Tuning a nanobody against a lasso peptide B2 protein

The starting design was a nanobody modelled against a bacterial lasso peptide biosynthesis B2 protein. Its CDR3 loop lay between the target's helices and strands, with CDR1 and CDR2 resting alongside. All structures and binding outcomes here came from a prediction model, and none was measured in a laboratory.

The target sequence: MSTLPGQPHSRLRRIRNFLGRPWADKWLFVQAYLLLGVTRLAINTMPFPRLARYFGSRMVETPEDAPVEHLRQARRVAWAIRRASPYTPWNSNCFPQALTAKILLRRRRIPSTLYLGSAIKKDEQILESHAWLRCGSLYVTGGNGRQHFAVLAAFGDDVSDSRTGM

The starting nanobody: QVQLQESGGGLVQAGGSLRLSCAASGSDFDINVMTWYRQAPGKQREWVATMIIGQPIKYASSVEGRFTLSRDNAKNTVYLQMNSLKPEDTAVYYCNLNLFFYNYWGQGTQVTVSS

Here is the predicted structure of the unmutated complex.
Amino acid sequence: MSTLPGQPHSRLRRIRNFLGRPWADKWLFVQAYLLLGVTRLAINTMPFPRLARYFGSRMVETPEDAPVEHLRQARRVAWAIRRASPYTPWNSNCFPQALTAKILLRRRRIPSTLYLGSAIKKDEQILESHAWLRCGSLYVTGGNGRQHFAVLAAFGDDVSDSRTGM
Amino acid sequence: QVQLQESGGGLVQAGGSLRLSCAASGSDFDINVMTWYRQAPGKQREWVATMIIGQPIKYASSVEGRFTLSRDNAKNTVYLQMNSLKPEDTAVYYCNLNLFFYNYWGQGTQVTVSS
Repeated sequence: MSTLPGQPHSRLRRIRNFLGRPWADKWLFVQAYLLLGVTRLAINTMPFPRLARYFGSRMVETPEDAPVEHLRQARRVAWAIRRASPYTPWNSNCFPQALTAKILLRRRRIPSTLYLGSAIKKDEQILESHAWLRCGSLYVTGGNGRQHFAVLAAFGDDVSDSRTGM
Repeated sequence: QVQLQESGGGLVQAGGSLRLSCAASGSDFDINVMTWYRQAPGKQREWVATMIIGQPIKYASSVEGRFTLSRDNAKNTVYLQMNSLKPEDTAVYYCNLNLFFYNYWGQGTQVTVSS
């Protein structure tokens, strides 16, 4: 961390803004931080088919219309993950972010769809993979740049009668 | 665990054809991205062709029109049909299977094109 001109004001503003948030948001930040680690560990230690059992129903997509309360909670989850992910000592890229969002929304019984996709980056001729998560019309994680990727799999929650949490 | 076995390489005269195979075993999903790369001696590994399910197959410009990528789902095998071969196509060809954030590589098969 450097102390360049302007950075002390930016850090103080971020600290002040964070300290002024409700306790529920602060707790959500802590949950996101820890879940980014748990999901990163799971990604690194579990084979894909075993991990995928937790993603939802394969090739099921949740509706794009969602209750306003679901969208409000999804925005809080998006905020928490965005604020936590740069500060983790482990790699909190799109995959652990999407899984963290899925877990947090499932705890709130809010249905979501996890997407896994791939694309070729033409300039480097390298295959890239991407994960993103959608709740209603909101892309909670990984929405920026998703259009470059072909969707290979979607994992949605059942919306009608599911009462079981994870 | 996922294992890849390339086959079909060999020596062929310029203008000839070869068909490379990449057989995958131990995969728990049929949603795979299969890519061929090649590496000539002393050069960096070069992308050749990629098959992404549900998308048009993409080829490197140096091989487009001459190489055809196809898949036999029953055998869990991907084929690279190489026609109109040139000496510049001489390389070790590697099969890569990508299952999103997991990558698996074969050991490679040598293709040599004589003039």

Residues are numbered sequentially along each chain, without an antibody numbering scheme. Every round changed the nanobody and was compared with the reference, the best design up to that point.

The first round combined V33I in CDR1 with F100H in CDR3. V33 had touched target L127, while F100 lay against target F48, L116 and L152 and made a backbone hydrogen bond to S129. The pair was a poorer predicted binder and was dropped. I33 added target L152, but H100 moved toward F95 and H130 and lost the hydrogen bond. A polar ring may have suited this greasy patch less well, though neither change was tried alone.

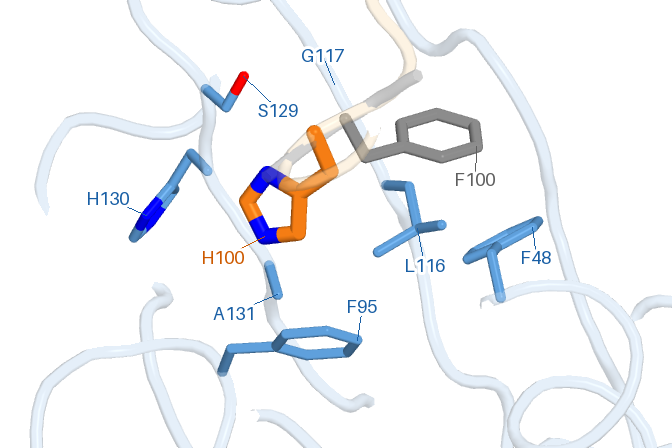
F100H near target F48, F95, L116 and S129, with the old side chain gray, the new one orange and the target's residues blue. Throughout, dashed lines are the polar contacts of just the one model drawn; only those that persist from model to model count as bonds in the text.

Round two joined F100Y to the CDR2 changes T50Y and I52L. F100 sat as before, T50 had touched target I120, and I52 target L152. This design came out behind in the prediction. The model could not place it reliably, so no contacts explained the loss.

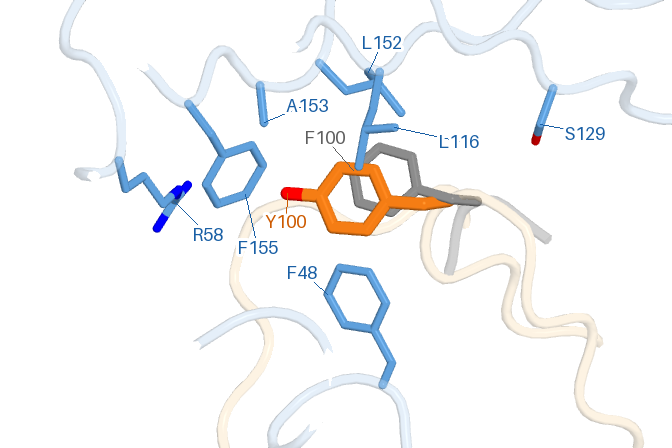
F100Y with target F48, L116, S129 and L152.

Round three tried Q55R, at a CDR2 residue resting on target A150. It was predicted to be tolerated, with no clear gain, and the reference stood. The arginine kept A150 and added a hydrogen bond to the backbone of target H148, which apparently counted for little.

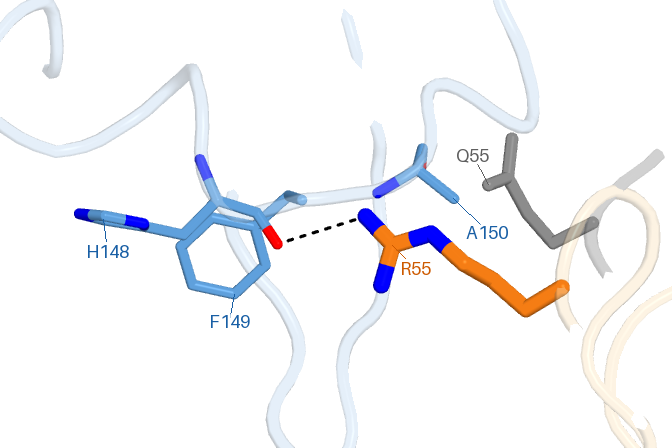
Q55R beside target H148, F149 and A150.

Round four brought I31D, V33W and N98W. I31 had lain against target R58 and L152, V33 and N98 both touched target L127, and N98 hydrogen-bonded to S129. The predicted loss was large, and no dependable pose emerged. Two tryptophans may have crowded the space around L127, but the aspartate could also have contributed.

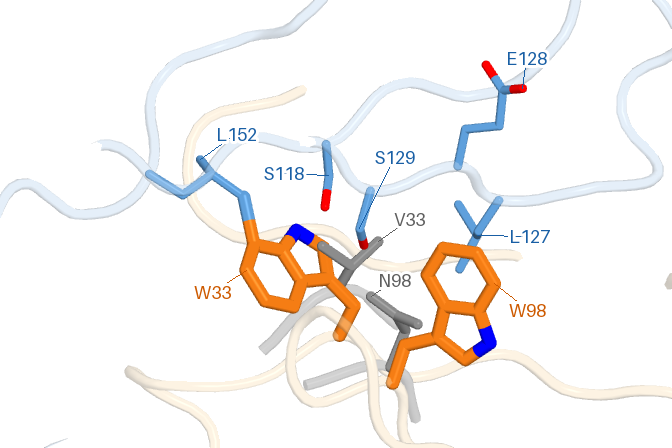
V33W and N98W near target L127, S129 and L152.

Round five paired N32L with Y102F. N32 had no steady contact, while Y102 leaned on target F48 and hydrogen-bonded to the backbone of I43 and M46. The result was a better predicted binder and became the reference. L32 reached target L152, F102 settled against F48, L51 and F95, and the nanobody's Y104 gained a hydrogen bond to the backbone of F48. Added hydrophobic packing seemed to outweigh the lost hydrogen bonds, though the credit could not be divided between the changes.

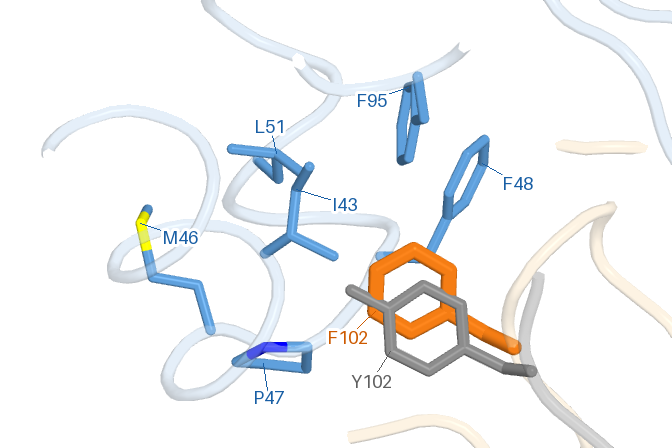
Y102F among target I43, M46, F48, L51 and F95.

Round six made the single change F101I. The phenylalanine had filled a site lined by target C94, F95, S129, H130 and A131. By the model, this variant was less likely to bind, and it was set aside. I101 kept only F95, while the nanobody's F100 left F48 for the vacated site. Isoleucine probably gave up the ring's packing without offering anything in return.

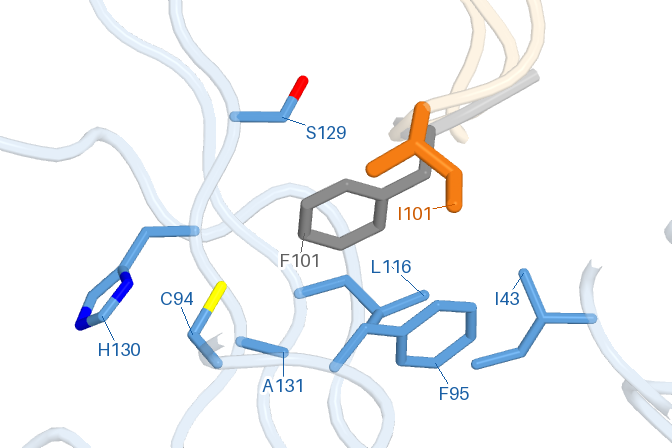
F101I with target C94, F95, S129, H130 and A131.

Round seven tested Y104L, at the CDR3 tyrosine that hydrogen-bonded to the backbone of target F48. It was predicted to be severely damaging, and the model found no trustworthy pose. Leucine has neither a hydroxyl nor a flat ring, so one or both probably helped anchor the nanobody.

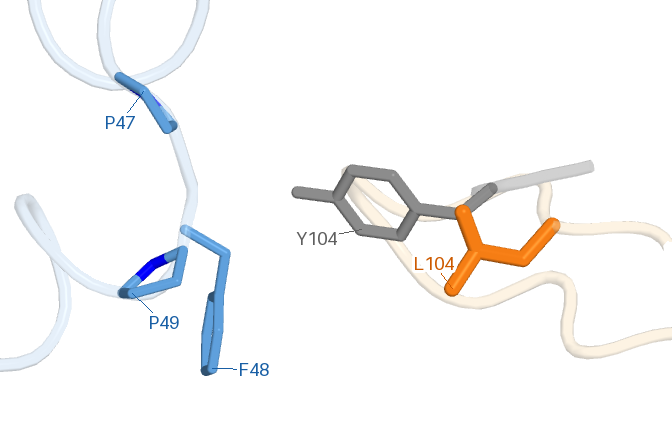
Y104L next to target P47, F48 and P49.

Round eight tried F101D, replacing the ring that sat against target C94, F95 and the S129 to A131 strand. This was a predicted gain and gave a new reference. The pose shifted, and D101 formed a salt bridge with target R40 while touching I43. In CDR1, D28 and D30 both paired with target R58, and in this arrangement F100 occupied much of the old F101 site. Unlike isoleucine, aspartate offered a charge for a nearby arginine, which likely favored the new pose.

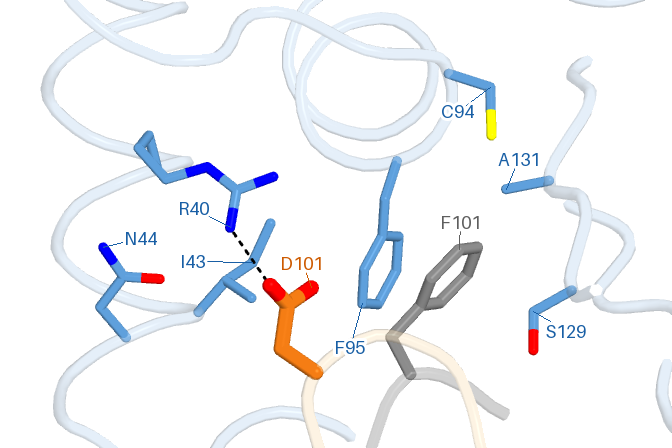
F101D with target R40, I43, C94 and F95.

Round nine combined D30Y and F102S. D30 had been paired with target R58, and F102 was nestled among target I43, P47, F48, L51 and F95. The design came out far behind in the prediction. The pose moved, Y30 rested on target P49, and S102 only grazed F48. Losing a salt bridge and emptying a hydrophobic pocket were both plausible causes.

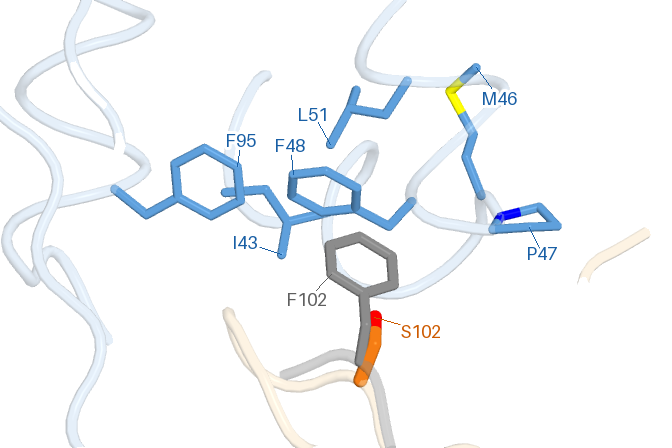
F102S amid target I43, P47, F48, L51 and F95.

Round ten made S27A, I53E and L99S. S27 had just brushed target P49, I53 lay on target L152, and L99 spanned F48 and L152. This was a much poorer predicted binder. A27 still only brushed P49, E53 made faint contact with target A150 to L152, and S99 traded its packing for a hydrogen bond to S129. Stripping hydrophobic cover from L152 was a likely cost.

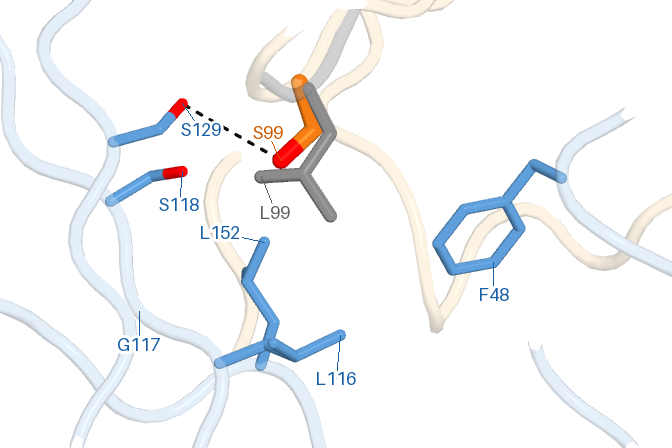
L99S near target F48, S129 and L152.

Round eleven tried S27W, at the serine skimming target P49, with L99H, at the leucine between target F48 and L152. The pair was a predicted loss. W27 lay on F48 and P49, and H99 hydrogen-bonded to target S118 and S129, but the nanobody's D28 lost its salt bridge to R58. As with serine, hydrogen bonds at position 99 did not appear to replace leucine's packing, although W27 may have shared the blame.

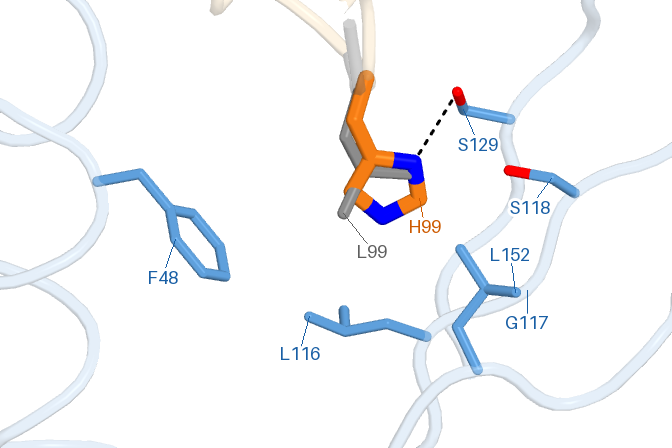
L99H with target F48, S118, S129 and L152.

Round twelve introduced G26L, T50I and K58Y. In the reference, the nanobody's G26 and K58 had no steady contacts, and T50 touched target I120. The set was predicted to be advantageous and was carried forward. L26 reached target P49 and Y58 covered I120, while I50 only grazed L127. The nanobody's Y104 also came to rest against F48. New hydrophobic contacts at the edges probably helped, but no change was isolated.

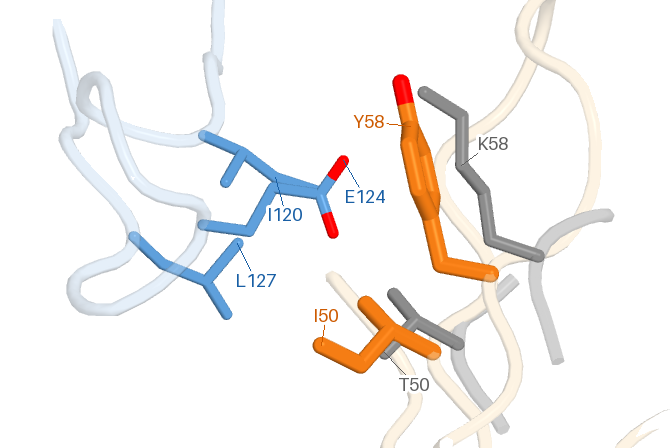
K58Y and T50I near target I120, E124 and L127.

Round thirteen made three conservative changes, I31V, D101E and F102L. I31 had touched target R58 and A153, D101 engaged target R40 and I43, and F102 sat among P47, F48, L51 and F95. By the model, the design was far less likely to bind. E101 preserved the aspartate's contacts, but V31 lost its hold and L102 kept only F48. The smaller hydrophobic side chains were therefore the likelier culprits.

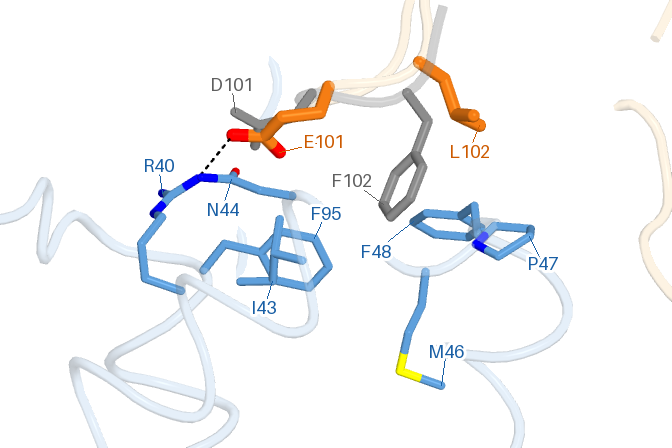
F102L and D101E with target R40, I43, F48 and F95.

Round fourteen combined D28K, F100I and F102W. D28 had paired with target R58, and F102 filled its pocket beside F48. F100 lay on target F95, L116 and S129 to A131, with a backbone hydrogen bond to S129. The design was a poorer predicted binder. K28 made no steady contact, and I100 lost L116 and the hydrogen bond. W102 kept the pocket, adding target I43 and a hydrogen bond to the backbone of M46. Putting a positive charge near R58 was a plausible cause of the loss.

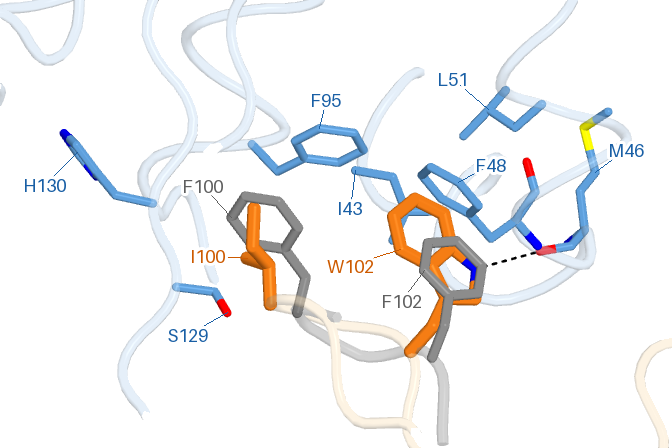
F100I and F102W among target M46, F48, F95 and S129.

Round fifteen paired I52M, at a residue then touching target I120, with F100I, at the ring lying between target F95, L116 and the S129 strand. The prediction came out about level, so the reference stayed. M52 extended to target S118 and L152, and I100 gained C94 while again losing L116 and the hydrogen bond. Position 100 seemed able to accept another hydrophobic residue, unless the methionine was offsetting a loss.

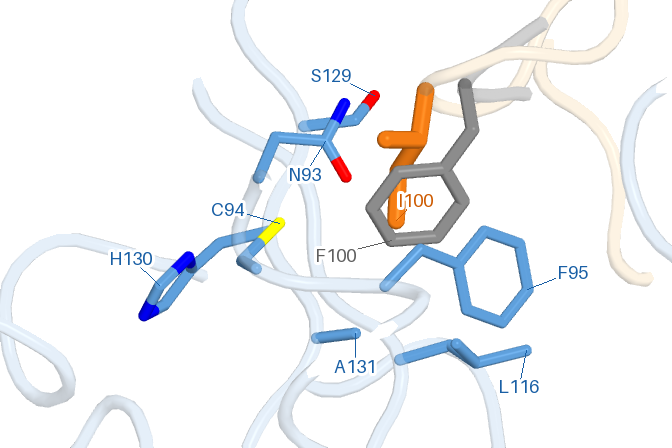
F100I beside target C94, F95, L116 and S129.

Round sixteen made I31F, F102V and Y104F. I31 had touched target R58 and A153, F102 occupied the pocket by L51 and F95, and Y104 both leaned on target F48 and hydrogen-bonded to its backbone. The changes were predicted to be very damaging, leaving no reliable pose. A smaller residue at 102 and a missing hydroxyl at 104 echoed earlier losses, though extra bulk at 31 could also have mattered.

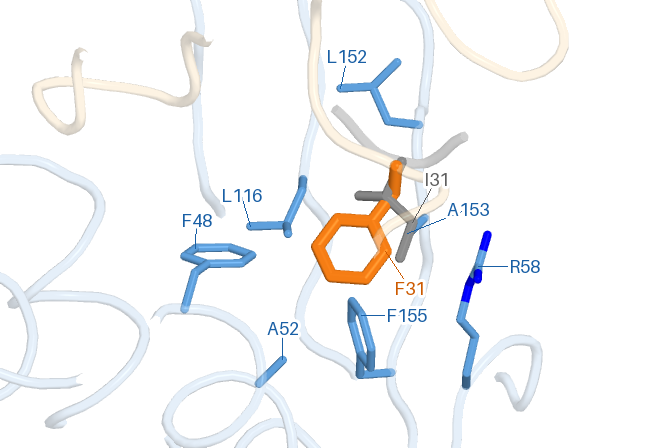
I31F near target F48, R58, L152 and A153.

The best design overall was the one from round twelve, carrying G26L, N32L, T50I, K58Y, F101D and Y102F. It was a far better predicted binder than the start, and the model was confident in its interface.

The final nanobody: QVQLQESGGGLVQAGGSLRLSCAASLSDFDILVMTWYRQAPGKQREWVAIMIIGQPIYYASSVEGRFTLSRDNAKNTVYLQMNSLKPEDTAVYYCNLNLFDFNYWGQGTQVTVSS

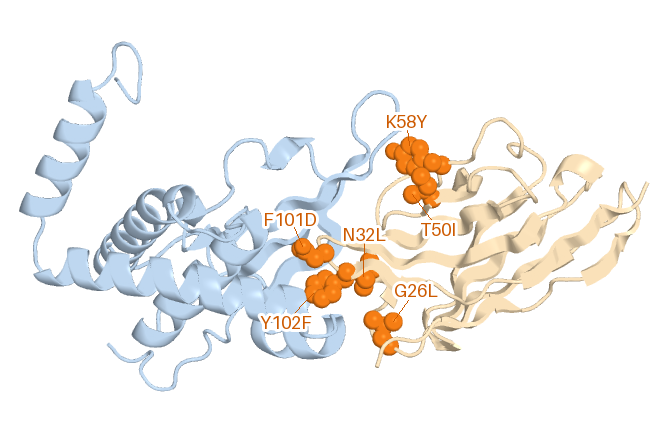
The whole final complex, with the target pale blue, the nanobody pale orange and the side chains that differ from the start as orange spheres.

For this target, the predictions favor a hydrophobic center flanked by acidic residues. In CDR3, that means leucine at 99 across target F48 and L152, a hydrophobic side chain at 100 against F95 and the S129 strand, an aromatic ring at 102 among F48, L51 and F95, and tyrosine at 104 for the backbone of F48. Aspartates at 28 and 30 meet target R58, and another at 101 meets R40. Around the edges, the favored design keeps isoleucine at 31 and 53, with leucine at 26 on target P49, leucine at 32 on F48 and tyrosine at 58 on I120.

The predictions argue against replacing Y104 with leucine or F101 with isoleucine, the two losses traced to single changes. Less certainly, because the changes came in groups, they disfavor shrinking 31 or 102, putting polar residues at 53, 99 or 100, crowding 33 and 98 with tryptophan, and removing the negative charges that face target R58.